A tyrosine on one strand of stage V sporulation protein G, from Methanobrevibacter sp., was the meeting point for two loops of the starting binder, a 117-residue nanobody. The structures and outcomes described here all came from computation, and none was checked by experiment.

Target sequence: MKKPEKKTESVVKSIEVTRAKQFDNGGVVFDVVINDVTIYGCRVIEYKGGDFVSFPSRKGSDDKYYNHVYVKLTDEDSKEIISQVEKKLEE

Starting nanobody: QVQLQESGGGLVQPGGSLRLSCAASGSIDSSYIMGWYRQAPGKQRELVAAILNEDNIKYADSVKGRFTISRDNAKNTVYLQMNSLKPEDTAVYYCTAFNIVTYDLYWGQGTQVTVSS

Backbone model:
């Protein structure tokens, strides 16, 4: 039996960013449809070496953040989302 | 306010391993991207690895497959496991904490890693 490769298969079948907004501080919020699920209030976090996609969350009574929704994204999925966000901001 | 202290640097032969640790003085939660940067003499500081959570990790191409970043939020500690070290990995390694809510960025003092035969 051969050892499995360290490669994460994507659970994402479709991505459509529907709205994006950039705030004065440079923060970006967007809405996206992933696998026919609409998720409002996602964020792009600008980071040196690569941007991160963050899903909507709340701050708990323990001062920790908890996601309302989460989708496991591959690097390719994240890049596709960010590319669509950038195009949306240009509209 | 977060203060960061690196440890675990040193001298190692090519092909060897080192594990860097970074202790944070403040609570590190899911609002922080933790990272490792390095700076070799005469070069610009560059990202080595960054972690938001287990599903959101980035590596520089030059270290993929050899280095592993991890974090233990309960211990306020971030690790960098460095395997198959090369002379090109010689640098001062800096720990960072970036708060995605406030956009504050904190740096450690750095720890020297030297890979030499």
């Amino acid at each position: 039996m051969k050892k499995p490769e360290k490669k994460t298969e994507s659970v994402v079948k479709s991505i459509e960013v529907t709205r994006a907004k950039q705030f004065d501080n440079g923060g970006v919020v967007f809405d996206v449809v992933i696998n026919d699920v609409t998720i409002y209030g996602c964020r792009v976090i600008e980071y040196k070496g690569g941007d991160f996609v963050s899903f909507p969350s709340r701050k708990g009574s323990d001062d920790k953040y908890y996601n309302h929704v989460y989708v496991k994204l591959t690097d390719e999925d994240s890049k596709e989302i960010i590319s669509q966000v950038e195009k949306k901001l240009e509209e | 306010q977060v203060q960061l202290q690196e440890s675990g640097g040193g001298l190692v032969q090519p092909g060897g391993s080192l594990r860097l640790s970074c202790a944070a003085s403040g609570s590190i939660d899911s609002s922080y991207i933790m990272g490792w940067y390095r700076q070799a003499p005469g070069k610009q500081r560059e990202l080595v690895a960054a972690i938001l959570n287990e599903d959101n990790i980035k590596y520089a191409d030059s270290v993929k497959g050899r280095f592993t970043i991890s974090r233990d939020n309960a211990k306020n500690t971030v690790y960098l496991q460095m395997n198959s070290l090369k002379p090109e990995d010689t640098a001062v390694y800096y720990c960072t904490a970036f708060n995605i809510v406030t956009y504050d960025l904190y740096w450690g003092q750095g720890t020297q890693v030297t890979v030499s035969s």

Residues are numbered sequentially along each chain, not by an antibody scheme. That tyrosine, the target's Y65, touched both CDR1 and CDR3. The target's Y47 and F52 met the binder's I33 along with residues from CDR2, CDR3 and the framework. CDR2 also reached the target's Y70 and K72, while CDR3 lay against its R43 and I45. Each variant carried one mutation and was compared with the parent sequence, meaning the best design up to that point.

## Variant 1, in CDR1

The binder's I33, which rested against the target's Y47 and F52, was mutated to L. Predicted target affinity was lower than the parent's, so I33 stayed.

The variant could not be placed on the target with confidence, leaving no contacts to interpret. Leucine has the same volume as isoleucine but branches farther from the backbone, so shape may have mattered between these rings.

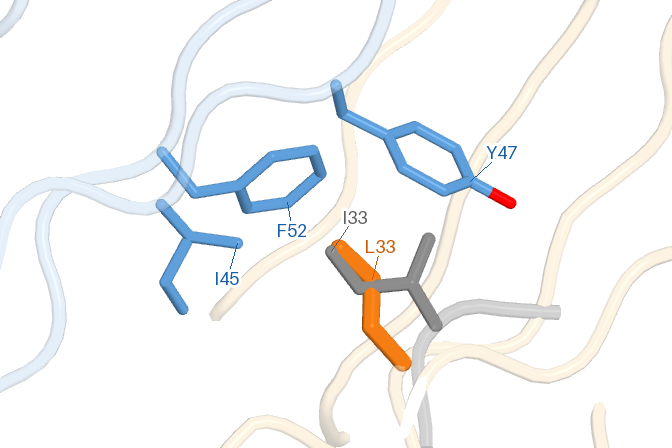
I to L at position 33 beside the target's I45, Y47 and F52, with the old side chain gray, the new one orange and target residues blue. These views use one predicted model apiece and draw its polar contacts as dashes; the text counts only contacts that most of the models share.

## Variant 2, in CDR3

Next came V to F at position 101, where valine touched the target's Y65. The model made this a far better binder, and it became the parent sequence.

F101 kept that contact and also reached the target's R43. An aromatic ring can lie against both a tyrosine and the flat end of an arginine, and it probably filled space that valine was too short to reach.

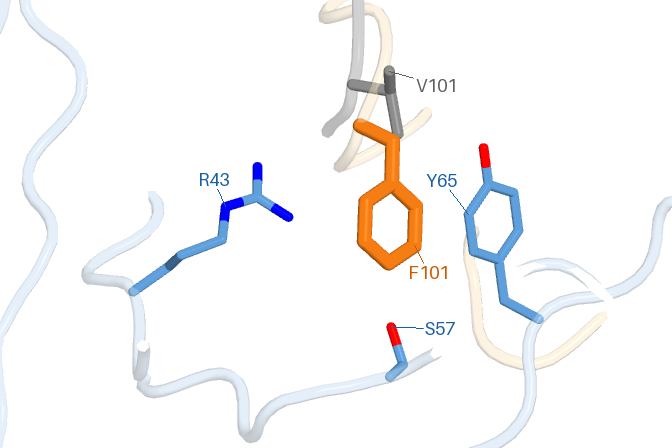
V to F at position 101, with the target's R43, S57 and Y65.

## Variant 3, in CDR3

The mutation was I to V at position 100. Isoleucine leaned on the target's I45, and its backbone hydrogen-bonded to the target's R43. My reading of the prediction was that valine weakened binding, and it was dropped.

V100 preserved both interactions, and the binder's Y103 gained a hydrogen bond to the backbone of the target's E46. The contacts therefore did not explain the loss, although a side chain one carbon smaller may have fitted less snugly.

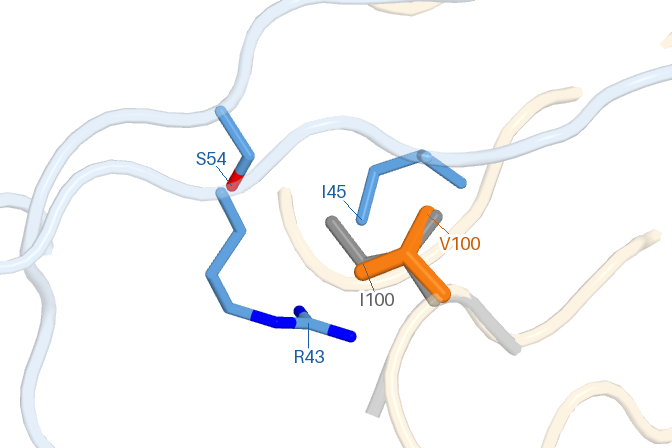
I to V at position 100, with the target's R43, I45 and S54.

## Variant 4, in CDR1

The binder's S31, which only grazed the target's Y65, was changed to W. Computed affinity fell far below that of the parent sequence, which was retained.

W31 lay against the target's S57, Y65 and Y66 and hydrogen-bonded to the Y65 backbone. The extra contact did not account for the result. Perhaps accommodating the large, rigid ring cost more than it returned.

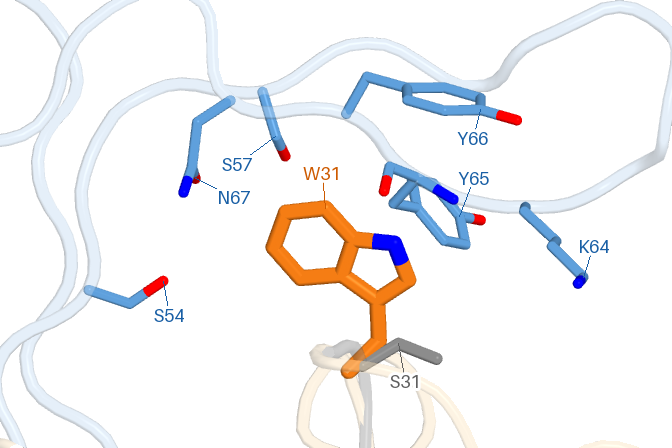
S to W at position 31, with target residues including S57, Y65 and Y66.

## Variant 5, in CDR1

This variant had S to A at position 27, where serine made a glancing contact with the target's K64. Modelled binding was essentially unchanged, and the parent kept serine.

Alanine brushed the same lysine just as lightly, suggesting that the hydroxyl contributed little at this edge of the site.

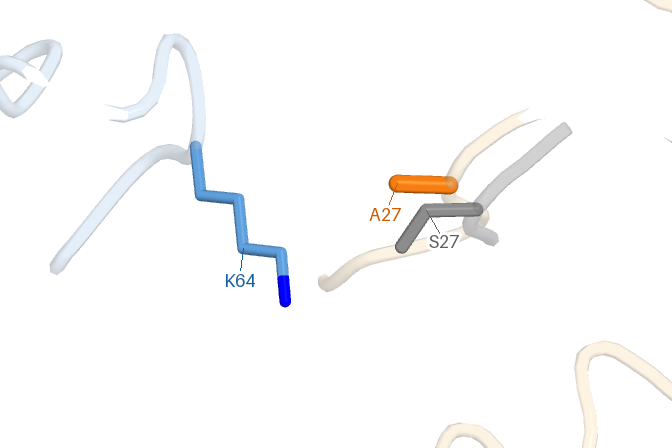
S to A at position 27, with the target's K64.

## Variant 6, in CDR2

The mutation was K to Q at position 58. Lysine lay along the target's G50, D51 and F52 and hydrogen-bonded to the D51 backbone. Going by the model, glutamine weakened binding, so K58 remained.

Q58 touched the target's G49, G50 and F52, and its hydrogen bond went to the G50 backbone instead. Lysine's longer reach, or its positive charge near the acidic D51, may have suited this loop better.

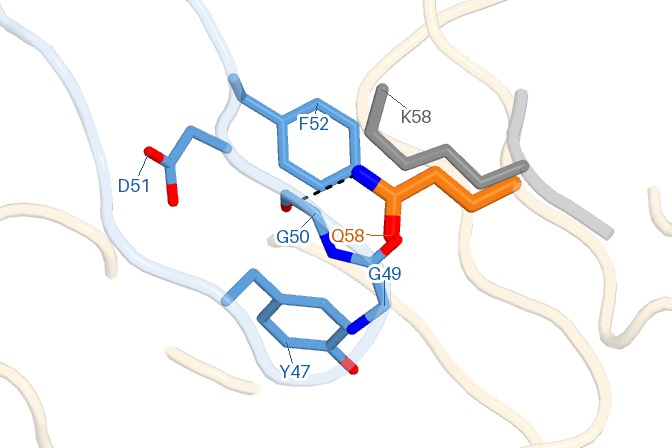
K to Q at position 58, with the target's Y47, G49, G50, D51 and F52.

## Variant 7, in CDR1

Here the mutation was S to D at position 31, replacing the serine that skimmed the target's Y65. The variant's expected affinity was lower than the parent's, and it was set aside.

D31 sat more fully against that tyrosine but formed no hydrogen bond to the target. An unpartnered carboxylate is costly to shield from water, and the target's nearby D63 may also have repelled it.

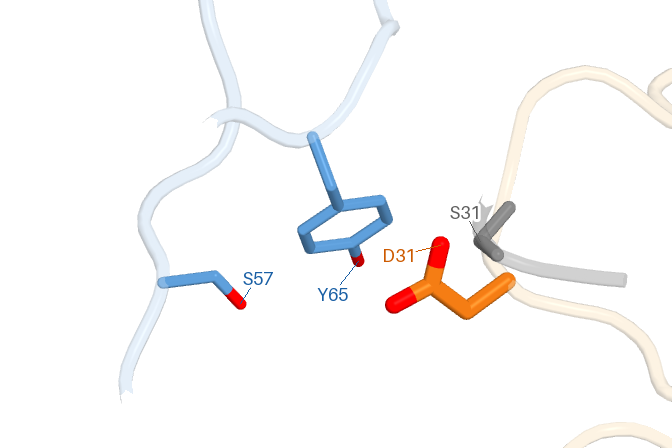
S to D at position 31, with the target's S57 and Y65.

## Variant 8, in CDR2

The binder's N56, in contact with the target's F52, was mutated to Q. This gave a better predicted binder and a new parent sequence.

Q56 stayed on the ring and added a hydrogen bond to the backbone of the target's V53, probably because the extra methylene brought its amide within reach. Elsewhere, the binder's D29 gained a hydrogen bond to the target's Y65 backbone, and the binder's N53 settled against the target's Y70 and hydrogen-bonded to it. The benefit may thus have been spread across the interface.

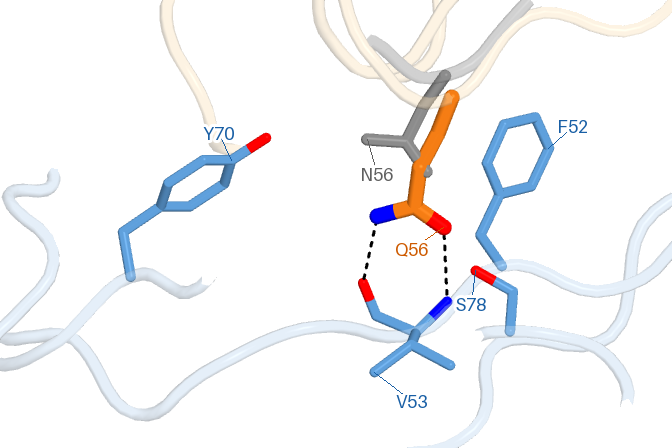
N to Q at position 56, with the target's F52, V53, Y70 and S78.

## Variant 9, in CDR1

The next mutation was S to R at position 31, where serine now rested against the target's Y65. I took from the prediction that arginine strengthened binding, and it was carried forward.

R31 kept the tyrosine contact and hydrogen-bonded to the backbone of the target's D63. The binder's S27 also closed on the target's K64, and its D29 on the target's Y65. Arginine is more flexible than tryptophan and opposite in charge to aspartate, which could explain why it alone helped here.

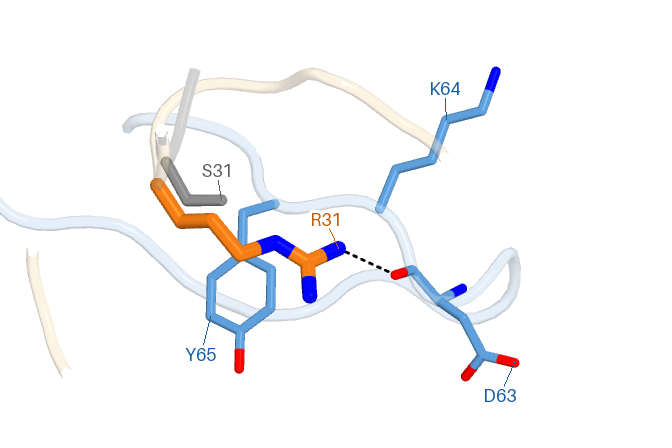
S to R at position 31, with the target's D63, K64 and Y65.

## Variant 10, in CDR2

This variant had D to F at position 55. Aspartate hydrogen-bonded to the target's Y70 and lay against its K72 in a salt bridge. Modelled affinity was lower than the parent's, so D55 stayed.

F55 touched both residues but could supply neither polar interaction. The binder's N53 also lost its hydrogen bond to the target's Y70, and the binder's E54 lost a salt bridge to K72. Nonpolar contact seemed a poor substitute for this network.

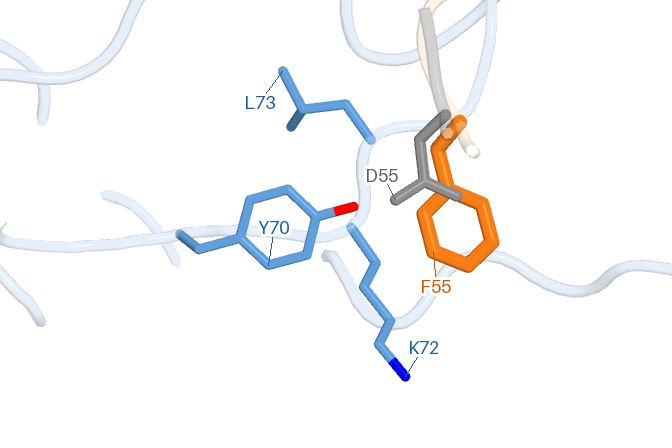
D to F at position 55, with the target's Y70, K72 and L73.

## Variant 11, in CDR2

The same aspartate, partner to the target's Y70 and K72, was changed next: D to Y at position 55. The result was a worse binder by computation, and the parent sequence stood.

Y55 rested on both residues without the aspartate's hydrogen bond or salt bridge, and the salt bridge from the binder's E54 disappeared too. A hydroxyl did not rescue the ring, which pointed to a preference for a small, charged side chain.

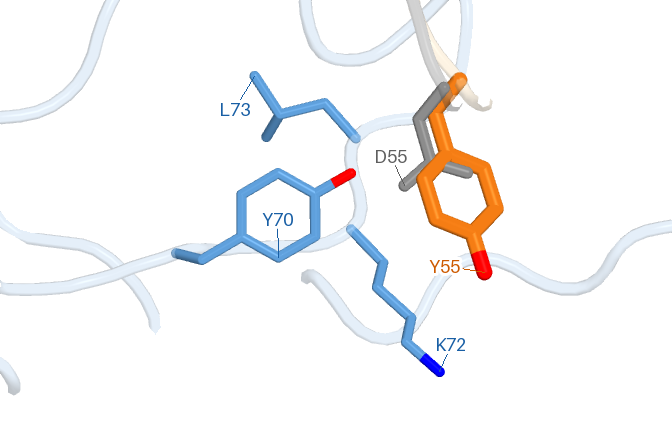
D to Y at position 55, with the target's Y70, K72 and L73.

## Variant 12, in CDR2

Q to N at position 56 restored the original residue, now alongside R31. Glutamine touched the target's F52 and V53 and hydrogen-bonded to the V53 backbone. On the model's evidence, the reversal greatly weakened binding, and Q56 was kept.

N56 held only the F52 contact. The binder's K58 and F98 gained contacts with the target's D51 and I45, respectively. However, the binder's S27 left the target's K64, its N53 drew back from Y70, and its D29 lost the hydrogen bond to Y65. Glutamine's length appeared to help seat both CDR1 and CDR2.

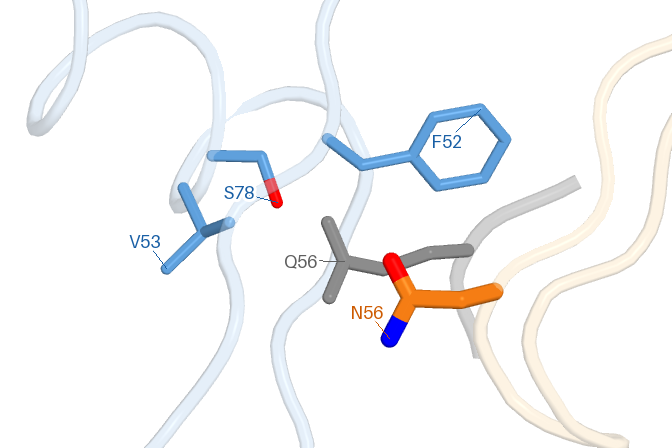
Q to N at position 56, with the target's F52, V53 and S78.

## Variant 13, in CDR3

The binder's F101, which spanned the target's R43 and Y65, was mutated to G. Predicted affinity dropped below the parent's, and the mutation was discarded.

Glycine hardly reached R43 and lost Y65. The binder's D29, R31 and E54 also lost interactions with the target's K64, D63 and K72, respectively. As with valine, a smaller residue probably left this space underfilled.

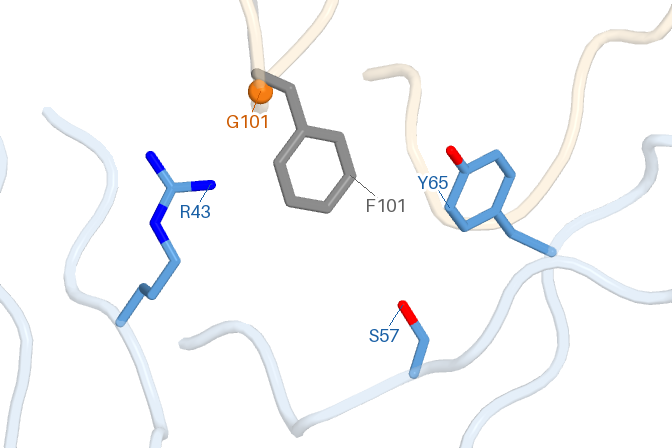
F to G at position 101, with the target's R43, S57 and Y65.

## Variant 14, in CDR1

The mutation was D to S at position 29. Aspartate lay against the target's K64 and Y65 and hydrogen-bonded to the Y65 backbone. Serine made a worse binder in the model and was not adopted.

S29 kept only a faint contact with the tyrosine. The binder's R31 lost its hydrogen bond to the target's D63, and the binder's Q56 eased away from the target's V53. Aspartate may have held CDR1 in place, possibly helped by the neighboring lysine's charge.

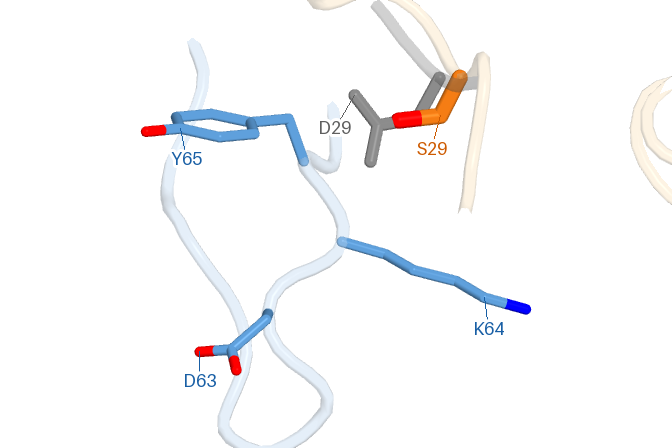
D to S at position 29, with the target's D63, K64 and Y65.

## Variant 15, in CDR2

Next was L to W at position 52, where the binder's leucine sat against the target's F52. I read the prediction as a large weakening of binding, and leucine stayed.

W52 extended to the target's I45 and S54 as well, and the binder's Y103 gained a hydrogen bond to the target's E46 backbone. Meanwhile, the binder's S27 and D29 left the target's K64, and D29 lost its hydrogen bond to Y65. The bulky ring may have shifted the nanobody at CDR1's expense.

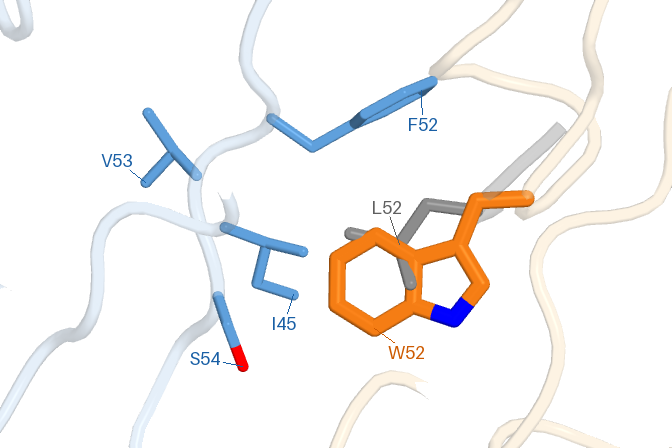
L to W at position 52, with the target's I45, F52, V53 and S54.

## Variant 16, in CDR2

The binder's E54, which formed a salt bridge with the target's K72, was mutated to Q. Computed affinity was similar to the parent's, and the parent sequence was kept.

Q54 lost the bridge and only brushed the target's Y70. That bridge seemed dispensable, perhaps because the binder's D55 already paired with the same lysine.

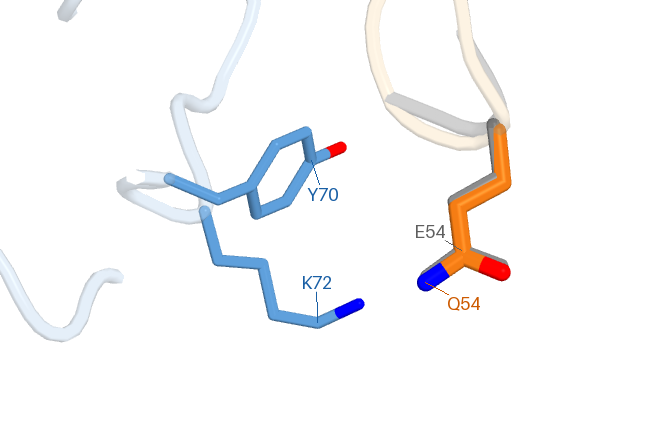
E to Q at position 54, with the target's Y70 and K72.

## Variant 17, in CDR1

This variant had D to F at position 29, removing the aspartate that touched the target's K64 and Y65 and bonded to the latter's backbone. It was a far worse predicted binder, so D29 remained.

F29 touched only K64. The binder's S27, R31 and E54 lost their interactions with the target's K64, D63 and K72, respectively. Like serine, the ring did not reproduce the hydrogen bond, and its bulk may have disturbed the loop further.

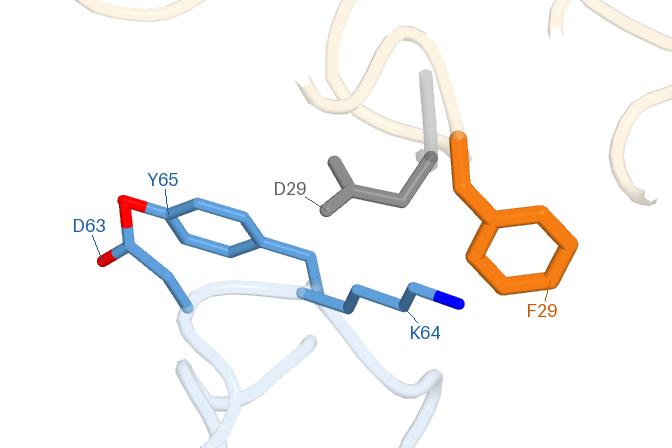
D to F at position 29, with the target's D63, K64 and Y65.

## Variant 18, in CDR3

The mutation was I to W at position 100, where isoleucine touched the target's I45 and made a backbone hydrogen bond to its R43. Judging from the model, tryptophan weakened binding severely, and the parent sequence was retained.

W100 pressed against the target's R43, I45 and S54, but the hydrogen bond was gone. The binder's R31, E54 and Q56 also lost interactions with the target's D63, K72 and V53, respectively. With valine also unfavorable, this position appeared to need something close to isoleucine's size.

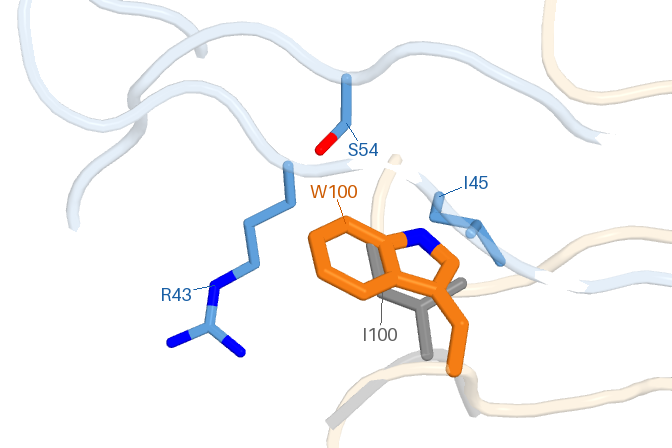
I to W at position 100, with the target's R43, I45 and S54.

## The resulting design

The best design combined V to F at position 101, N to Q at position 56 and S to R at position 31. Its predicted binding was far better than the starting nanobody's, and its interface was modelled with confidence.

Final sequence: QVQLQESGGGLVQPGGSLRLSCAASGSIDSRYIMGWYRQAPGKQRELVAAILNEDQIKYADSVKGRFTISRDNAKNTVYLQMNSLKPEDTAVYYCTAFNIFTYDLYWGQGTQVTVSS

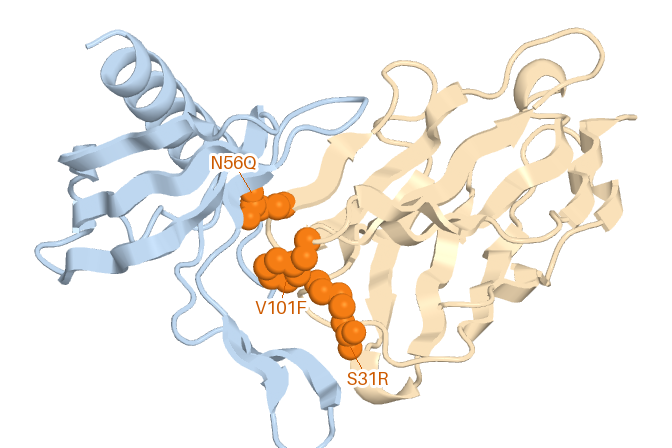
The whole final complex, with the target pale blue, the binder pale orange and the side chains that differ from the start shown as orange spheres.

## What the target wants

The predictions favored an aromatic ring at binder position 101, spanning the target's R43 and Y65. Along the target's D63 to Y65, they favored aspartate at binder position 29 and arginine at 31, each bonding to the target backbone. CDR2 did best with glutamine at 56 to reach the target's V53 backbone, lysine at 58 for its D51 backbone, and aspartate at 55 for its Y70 and K72.

Against the target's I45, Y47 and F52, the predictions preferred medium aliphatic side chains: isoleucine at binder positions 33 and 100, and leucine at 52. Binder positions 27 and 54 tolerated the mild changes tried.

The changes to avoid, by these predictions, were tryptophan at binder positions 31, 52 and 100, aromatic replacements for the aspartates at 29 and 55, aspartate at 31, and shorter side chains at 29, 56, 58, 100 and 101. Touching more of the target was not enough, and the favored mutations added contact while keeping the existing hydrogen bonds.